# Design review: an antibody Fv against a bacterial UPF0033 domain-containing protein

Target sequence: MNGIKPDKVQESVGQACPMPIVHMAKNMRTMSAGQVLEIKADDEGAHADIRSWCEQTGNEFLGEEDAGEYFRYFVRRKA

Starting Fv, numbered sequentially along each chain: VH: QVQLQQSGADLVRPGASVKLSCTASGFTMSRSHIHWVKQRPEQGLEWIGRIRPRTGTAKYAPKFQDKATLTADTSSNTAYLQLSSLTSEDTAVYYCGRYHPADSWGQGTTLTVSS VL: DIVMTQSQKLMSTSVGDRVSITCKASQILEEVTAWYQQKPGQSPKPLIYLWDYQYTGVPDRFTGSGSGTDFTLTINNVQSDDLADYFCLQLSISHYTFGAGTKLELK

Backbone model:
Amino acid sequence: MNGIKPDKVQESVGQACPMPIVHMAKNMRTMSAGQVLEIKADDEGAHADIRSWCEQTGNEFLGEEDAGEYFRYFVRRKA
Amino acid sequence: QVQLQQSGADLVRPGASVKLSCTASGFTMSRSHIHWVKQRPEQGLEWIGRIRPRTGTAKYAPKFQDKATLTADTSSNTAYLQLSSLTSEDTAVYYCGRYHPADSWGQGTTLTVSS
Amino acid sequence: DIVMTQSQKLMSTSVGDRVSITCKASQILEEVTAWYQQKPGQSPKPLIYLWDYQYTGVPDRFTGSGSGTDFTLTINNVQSDDLADYFCLQLSISHYTFGAGTKLELK
């Protein structure tokens, strides 16, 4: 994700679903509107769960990046 | 369609070992974690453990540390639960699951341990 | 180890009632609770995750609440289709723990 600077990075590689989503929800509670969270996770379930969570909560899914052994997910805290 | 298909019902003798299988379709198991759960009548659900198929690394609930062994074969997209030194307390339905997304639980395997 | 205690093993109710099923953790958690429903002859199905968030397709009458060590599943306007066992679940990085379950029956 060129040009995106996360305000916070969540380290979730090695965590089984739903733990990456649990931690994402916790982090988003502490973040201000417009801030960006980067989530690093390798459980394939996170791919669908993060999108679904964003759709249901109104937070913005900015994209994902394949880093080989894990994915980087970028989510913006809603206004 | 995402599906976890479990092996059929099994009847075994006390003291034996058994290996239950769980085959995934519609997703690649190596990028997930597979959980196993035991259910006895009137005793609810007990989490046995989970395996990360890509690395073969497993975590177990303390009660099952010396009872269960979790393995996976990524080439066949199949996870296994091996139970050793079987007793009547091992008679149960065993479920495998991918905790998320919803509906990623197998149909269950009934294991009966009887002399 | 974390123990999840559902002190109510059996609850009897009537259609239209409000029912609260409780679950107590043995220690304060950073982790999250979830709730599962199991109808007779079926695999368990999720209802609530992330403390109070409903899974897709779950009726609005199912709500989760609680904090610290005390967690509650509330069923408003109970329907006959709600006959089931209900399990709380604690989720952590190291392992998962179910409560023993609460059976809901109609009077």
């Amino acid at each position: 994700m060129n040009g995106i600077k996360p305000d916070k990075v969540q380290e979730s590689v090695g965590q089984a679903c739903p733990m990456p989503i649990v931690h994402m929800a916790k982090n988003m509670r502490t973040m201000s509107a417009g801030q960006v969270l980067e989530i690093k996770a390798d459980d394939e379930g996170a791919h669908a769960d993060i999108r679904s969570w964003c759709e249901q909560t109104g937070n913005e899914f900015l994209g994902e990046e394949d880093a080989g052994e894990y994915f980087r997910y970028f989510v913006r805290r809603k206004a | 369609q995402v599906q976890l298909q479990q092996s059929g019902a099994d009847l075994v003798r006390p003291g034996a070992s058994v290996k239950l299988s769980c085959t995934a379709s519609g997703f690649t198991m190596s990028r997930s974690h597979i959980h196993w759960v035991k259910q006895r009548p009137e005793q609810g659900l007990e989490w046995i453990g989970r395996i990360r198929p890509r690395t073969g690394t497993a975590k177990y609930a303390p009660k099952f540390q010396d009872k269960a062994t979790l393995t996976a074969d990524t080439s066949s997209n199949t996870a296994y639960l091996q139970l050793s030194s079987l007793t009547s307390e091992d008679t149960a339905v065993y479920y495998c699951g991918r905790y998320h997304p919803a509906d990623s639980w197998g149909q269950g395997t009934t294991l009966t341990v009887s002399s | 180890d974390i123990v999840m205690t559902q002190s109510q093993k059996l609850m009897s109710t009537s259609v239209g009632d409000r029912v609260s099923i409780t679950c107590k953790a043995s220690q304060i958690l950073e982790e999250v609770t979830a709730w599962y429903q199991q109808k007779p002859g079926q695999s368990p199905k999720p209802l609530i995750y992330l403390w109070d968030y409903q899974y897709t397709g779950v009726p609005d009458r199912f709500t989760g609440s609680g904090s610290g060590t005390d967690f509650t599943l509330t069923i408003n306007n109970v329907q006959s289709d709600d006959l089931a066992d209900y399990f709380c679940l604690q989720l952590s990085i190291s392992h998962y723990t179910f409560g023993a379950g609460t059976k809901l029956e109609l009077k």

All structures and substitution effects here are computed predictions, not measurements.

## 1. Light-chain p.Gln54Asn

Light-chain Gln54, in CDR-L2, grazes target Gln56. Predicted binding after p.Gln54Asn is essentially unchanged, and the starting design remains the incumbent. Asn keeps the same marginal contact, so amide length probably matters little here.

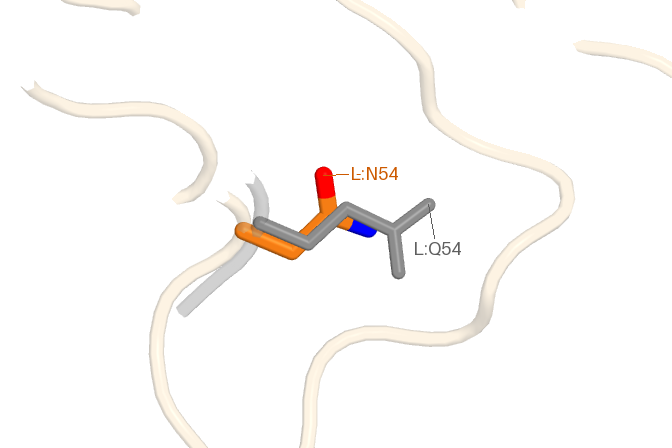
Light-chain p.Gln54Asn, with the old side chain (gray) overlaid on the new (orange); target residues, blue elsewhere, are too distant to appear. In every panel, a dashed line is a polar contact in that particular model; a bond that most other predictions lack is treated as absent in the text.

## 2. Heavy-chain p.Pro101Phe and light-chain p.Tyr53Phe

Heavy-chain Pro101 (CDR-H3) brushes target Asp49, while light-chain Tyr53 (CDR-L2) rests against target Gln56 and Thr57. Modelled binding strength is higher for this mutant, which becomes the incumbent.

Light-chain Phe53 lies against the target's helical Trp53 and Gln56, whereas heavy-chain Phe101 finds no consistent partner. Heavy-chain Arg52 gains a hydrogen bond to the backbone of target Asp42. A less polar ring may suit the target's tryptophan, but neither substitution is tested alone.

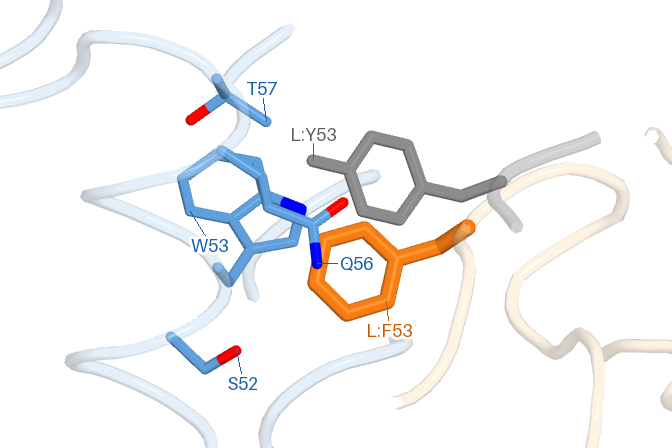
Light-chain p.Tyr53Phe with target Ser52, Trp53, Gln56 and Thr57.

## 3. Heavy-chain p.Arg54Asn and p.Tyr99Ser, light-chain p.Tyr49Trp

Heavy-chain Arg54 (CDR-H2) forms a salt bridge with target Glu69, and heavy-chain Tyr99 (CDR-H3) skims target Cys17. Light-chain framework residue Tyr49 sits against target Pro18. Compared with the incumbent, these substitutions produce roughly equivalent predicted binding and are not kept.

Heavy-chain Asn54 loses the bridge, but Ser99 hydrogen-bonds to target Asp43, and light-chain Trp49 spreads across target Pro18, Ile21 and Asp49. Gains and losses may cancel.

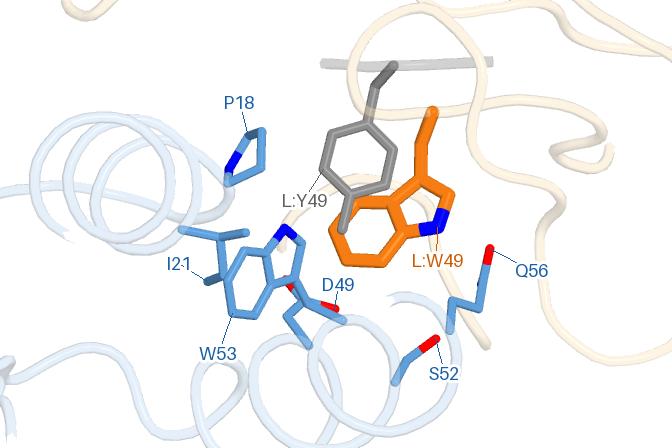
Light-chain p.Tyr49Trp with target residues including Pro18, Ile21 and Asp49.

## 4. Heavy-chain p.Tyr99Phe

Heavy-chain Tyr99 makes only glancing contact with target Cys17. Following p.Tyr99Phe, the binder is expected to bind more tightly, and this mutant becomes the incumbent.

Phe99 lightly touches target Cys17 and Pro18, too small a contact change to explain the gain. Removing the hydroxyl may lower the cost of shedding water beside these nonpolar loop residues.

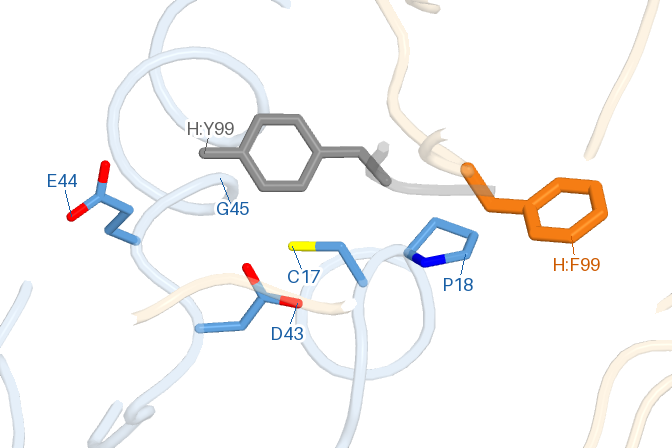
Heavy-chain p.Tyr99Phe with target Cys17, Pro18, Asp43, Glu44 and Gly45.

## 5. Light-chain p.Trp51Ala and p.Ser92Leu

Light-chain Trp51 (CDR-L2) leans on target Arg29, and light-chain Ser92 (CDR-L3) grazes target Met19. Predicted binding after these substitutions is sharply reduced, so the incumbent stays.

Neither new residue holds a contact, and the Fv shifts on the target, separating heavy-chain Arg31 from target Glu44 and Asp66. Mutant 1 also loses the Arg29 contact without penalty, so the missing tryptophan bulk or crowding by leucine seems a likelier cause.

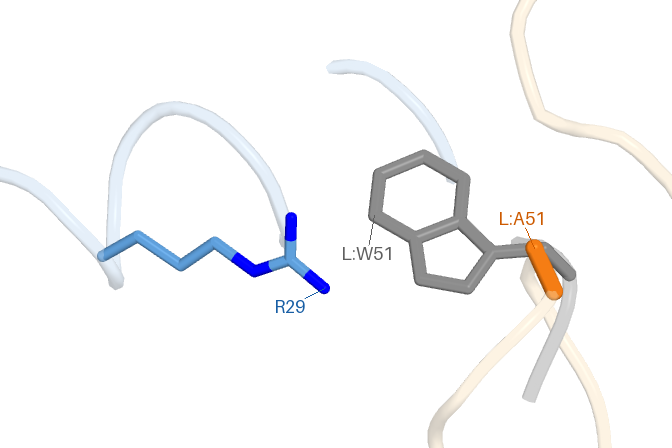
Light-chain p.Trp51Ala with target Arg29.

## 6. Heavy-chain p.Arg31His and light-chain p.Leu50Gly

Heavy-chain Arg31 (CDR-H1) lies against target Glu44 and Phe71, bridges to Asp66, and hydrogen-bonds to the Glu44 and Gly68 backbones. Light-chain Leu50 (CDR-L2) meets target Val22. Computed binding strength for this mutant is far below the incumbent's, and it is dropped.

Heavy-chain His31 keeps only the contacts with target Glu44, while light-chain Gly50 has no stable partner. Histidine probably lacks arginine's reach and charge, and glycine offers no hydrophobic side chain; either could contribute.

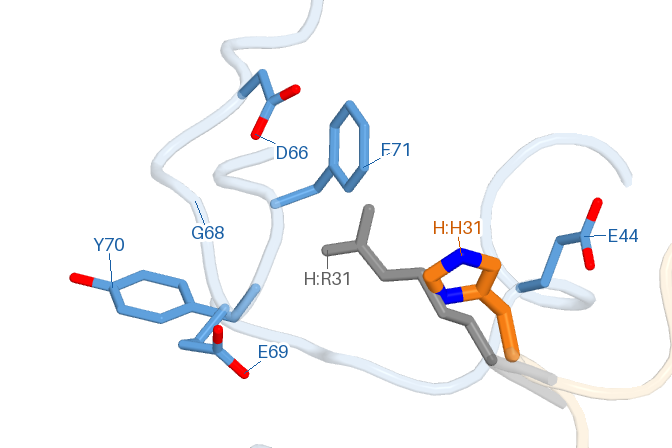
Heavy-chain p.Arg31His with target residues including Glu44, Asp66, Gly68 and Phe71.

## 7. Light-chain p.Ile93Met

Light-chain Ile93 (CDR-L3) just reaches target Gln15, Met19 and His23. Compared with the incumbent, p.Ile93Met produces similar modelled binding and is not kept. Flexible methionine settles more closely against the same residues, suggesting that extra packing here adds little.

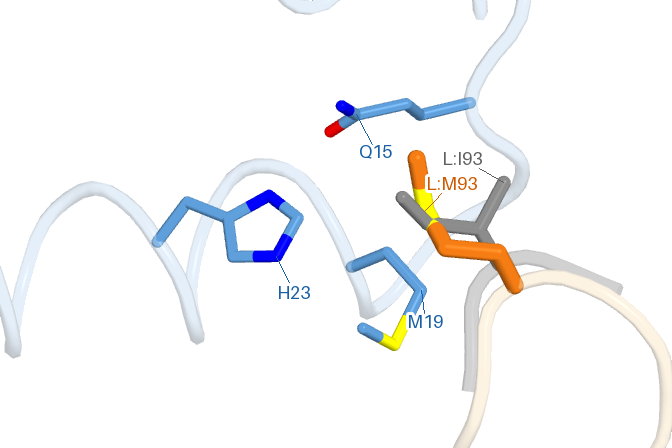
Light-chain p.Ile93Met with target Gln15, Met19 and His23.

## 8. Heavy-chain p.Arg54Asn, light-chain p.Leu50Tyr and p.Leu91Asn

Heavy-chain Arg54 pairs with target Glu69, light-chain Leu50 contacts target Val22, and light-chain Leu91 (CDR-L3) brushes target Pro18 and Met19. Following these substitutions, the binder is predicted to bind less tightly, so the incumbent stands.

Light-chain Tyr50 covers target Val22 and Ala25, and light-chain Asn91 retains leucine's faint contacts. The salt bridge disappears, as does heavy-chain Arg31's packing against target Glu44. Mutant 3 tolerates p.Arg54Asn, so either its cost is offset there or the light-chain changes matter here.

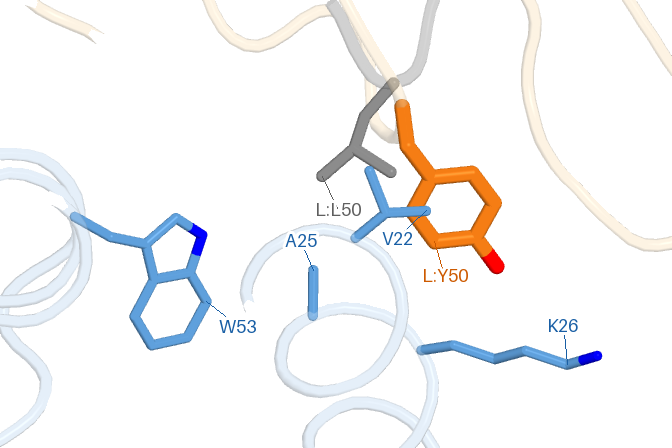
Light-chain p.Leu50Tyr with target Val22, Ala25, Lys26 and Trp53.

## 9. Heavy-chain p.Ser32Tyr and p.Phe99Tyr

Heavy-chain Ser32 (CDR-H1) skims target Asp43 and Glu44, and heavy-chain Phe99 grazes target Cys17 and Pro18. Computed binding after this pair is greatly reduced, and neither is retained.

Both tyrosines press against target Gly45, while heavy-chain Arg31 loses target Asp66, Gly68 and Phe71. Added bulk may displace that arginine. Restoring the hydroxyl at heavy-chain position 99 also reverses mutant 4, so p.Ser32Tyr cannot take all the blame.

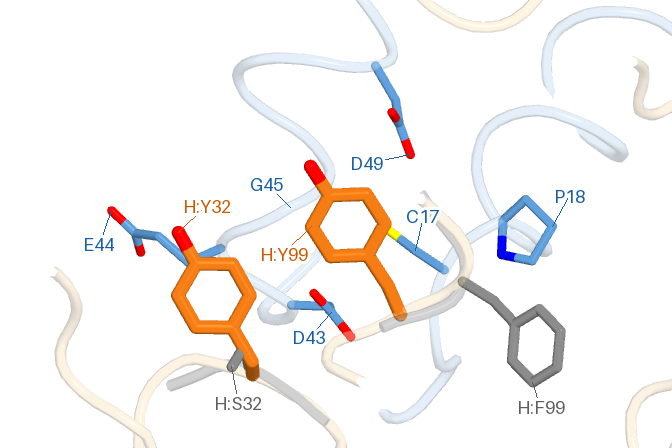
Heavy-chain p.Ser32Tyr and p.Phe99Tyr with target residues including Cys17, Glu44 and Gly45.

## 10. Light-chain p.Thr56Val

Light-chain Thr56 (CDR-L2) hydrogen-bonds to target Gln56. Predicted binding strength for the p.Thr56Val mutant is about level with the incumbent, which stays. Valine has a similar shape but no hydroxyl, and only brushes target Ser52 and Gln56. The hydrogen bond appears dispensable, perhaps because water can replace it.

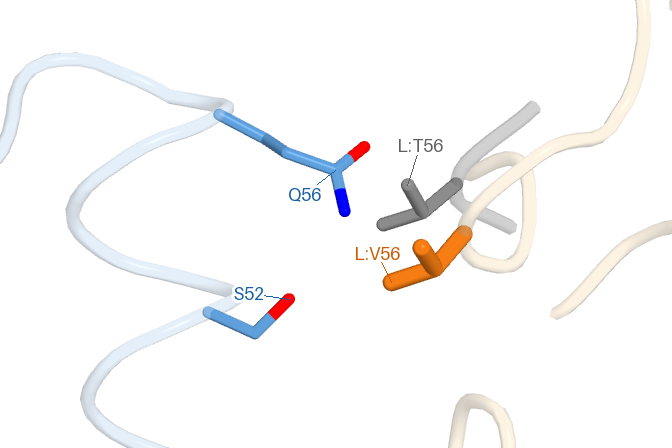
Light-chain p.Thr56Val with target Ser52 and Gln56.

## 11. Heavy-chain p.Phe99Leu

Heavy-chain Phe99 sits lightly against target Cys17 and Pro18. Relative to the incumbent, p.Phe99Leu gives comparable computed binding, so Phe remains. Leucine makes the same slight contacts, suggesting that nonpolar character matters more here than aromaticity.

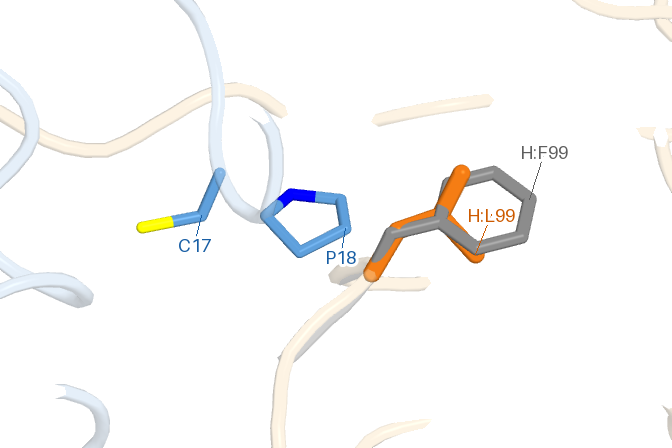
Heavy-chain p.Phe99Leu with target Cys17 and Pro18.

## 12. Heavy-chain p.Ser32Arg and light-chain p.Thr56Ser

Heavy-chain Ser32 borders target Asp43 and Glu44, while light-chain Thr56 hydrogen-bonds to target Gln56. Following both substitutions, the binder is expected to bind about as tightly as the incumbent, and neither is kept.

Heavy-chain Arg32 rests against target Glu44 without forming a salt bridge, and light-chain Ser56 loses the hydrogen bond. Heavy-chain position 32 apparently has room for a long, flexible side chain.

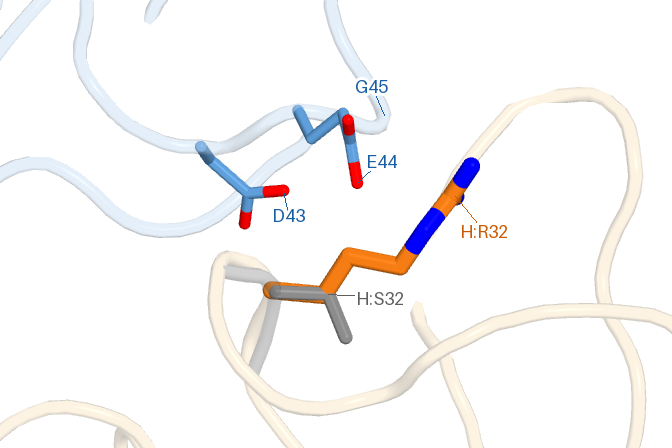
Heavy-chain p.Ser32Arg with target Asp43, Glu44 and Gly45.

## 13. Heavy-chain p.Arg52Phe and p.Ala102Glu, light-chain p.Leu91Gln

Heavy-chain Arg52 (CDR-H2) lies against target Asp42 and hydrogen-bonds to its backbone. Heavy-chain Ala102 (CDR-H3) grazes target Asp49, and light-chain Leu91 skims target Pro18 and Met19. Together, the substitutions produce tighter predicted binding, making this mutant the incumbent.

Heavy-chain Phe52 keeps the packing without the hydrogen bond, heavy-chain Glu102 meets target Ala48, and light-chain Gln91 settles onto target Pro18. Light-chain Leu50 and Trp51 gain target Ile21 and Val22, respectively, while heavy-chain Phe101 loses target Ile21 and Trp53. Better overall shape matching is plausible, but no substitution can be credited individually.

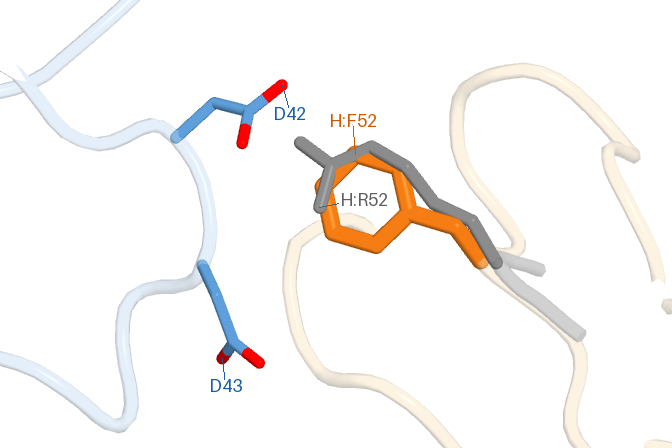
Heavy-chain p.Arg52Phe with target Asp42 and Asp43.

## 14. Light-chain p.Gln54Arg

In the incumbent, the backbone of light-chain Gln54 hydrogen-bonds to target Gln56. Modelled binding after p.Gln54Arg is improved, and the substitution is carried forward.

The arginine has no persistent target partner, so contacts do not explain the gain. Since uncharged Asn is neutral in mutant 1, a longer-range charge effect is possible, though the backgrounds differ.

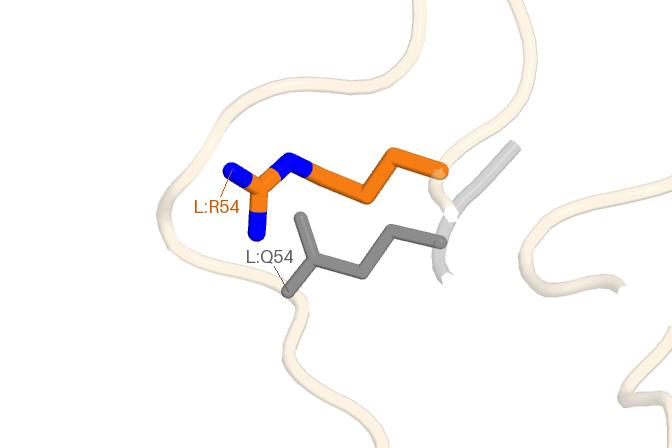
Light-chain p.Gln54Arg, with no target residue near enough to show.

## 15. Heavy-chain p.Thr28Ala and p.Arg31Gln

In CDR-H1, heavy-chain Thr28 brushes target Glu44, while heavy-chain Arg31 engages target Glu44, Asp66, Gly68 and Phe71. Predicted binding strength for this mutant is far lower, and the incumbent stays.

Heavy-chain Ala28 makes no lasting contact, and Gln31 keeps only target Glu44. The resemblance to mutant 6 points to arginine's charge and length, although neither mutant changes it alone.

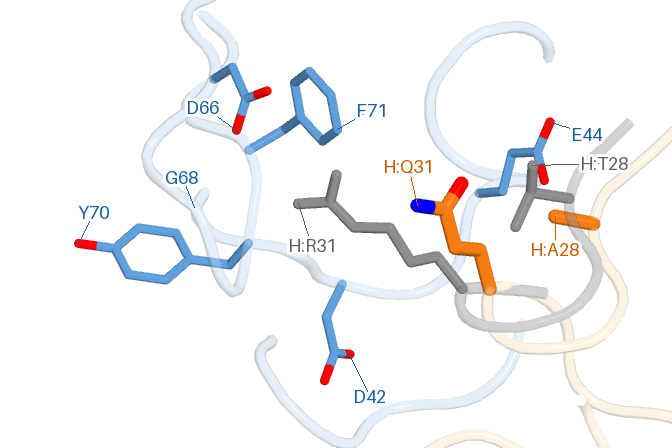
Heavy-chain p.Thr28Ala and p.Arg31Gln with target residues including Glu44, Asp66, Gly68 and Phe71.

## Final design and target preferences

Mutant 14 is the best overall, with a confidently modelled interface and far better predicted binding than the start. It carries heavy-chain p.Arg52Phe, p.Tyr99Phe, p.Pro101Phe and p.Ala102Glu, plus light-chain p.Tyr53Phe, p.Gln54Arg and p.Leu91Gln.

Final sequence: VH: QVQLQQSGADLVRPGASVKLSCTASGFTMSRSHIHWVKQRPEQGLEWIGRIFPRTGTAKYAPKFQDKATLTADTSSNTAYLQLSSLTSEDTAVYYCGRFHFEDSWGQGTTLTVSS VL: DIVMTQSQKLMSTSVGDRVSITCKASQILEEVTAWYQQKPGQSPKPLIYLWDFRYTGVPDRFTGSGSGTDFTLTINNVQSDDLADYFCLQQSISHYTFGAGTKLELK

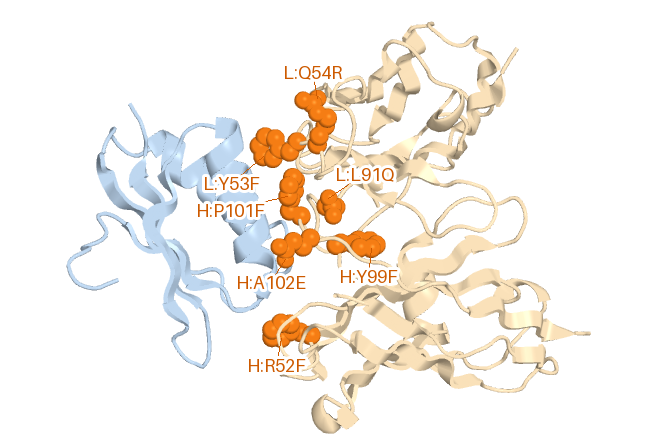
The final complex, with the target pale blue, the binder pale orange and substituted side chains as orange spheres.

On the heavy chain, the predictions favor a long, positive Arg31 reaching target Asp66, Gly68 and Phe71, and nonpolar Phe or Leu at position 99 beside target Cys17 and Pro18. The favored design also places heavy-chain Phe52 against target Asp42 and Asp43, and heavy-chain Phe101 and Glu102 along the helix around target Ala48.

On the light chain, it sets hydrophobic Leu50 against target Pro18 and Ile21, aromatic Phe53 against target Trp53, and polar Gln91 against target Pro18, although these are tested only in combinations. Light-chain Arg54 is favored without direct contact.

The predictions discourage replacing heavy-chain Arg31 or loosening its hold, as happens in every large loss. They also argue against paired tyrosines at heavy-chain 32 and 99 and, less certainly, against stripping bulk from light-chain 50 or 51.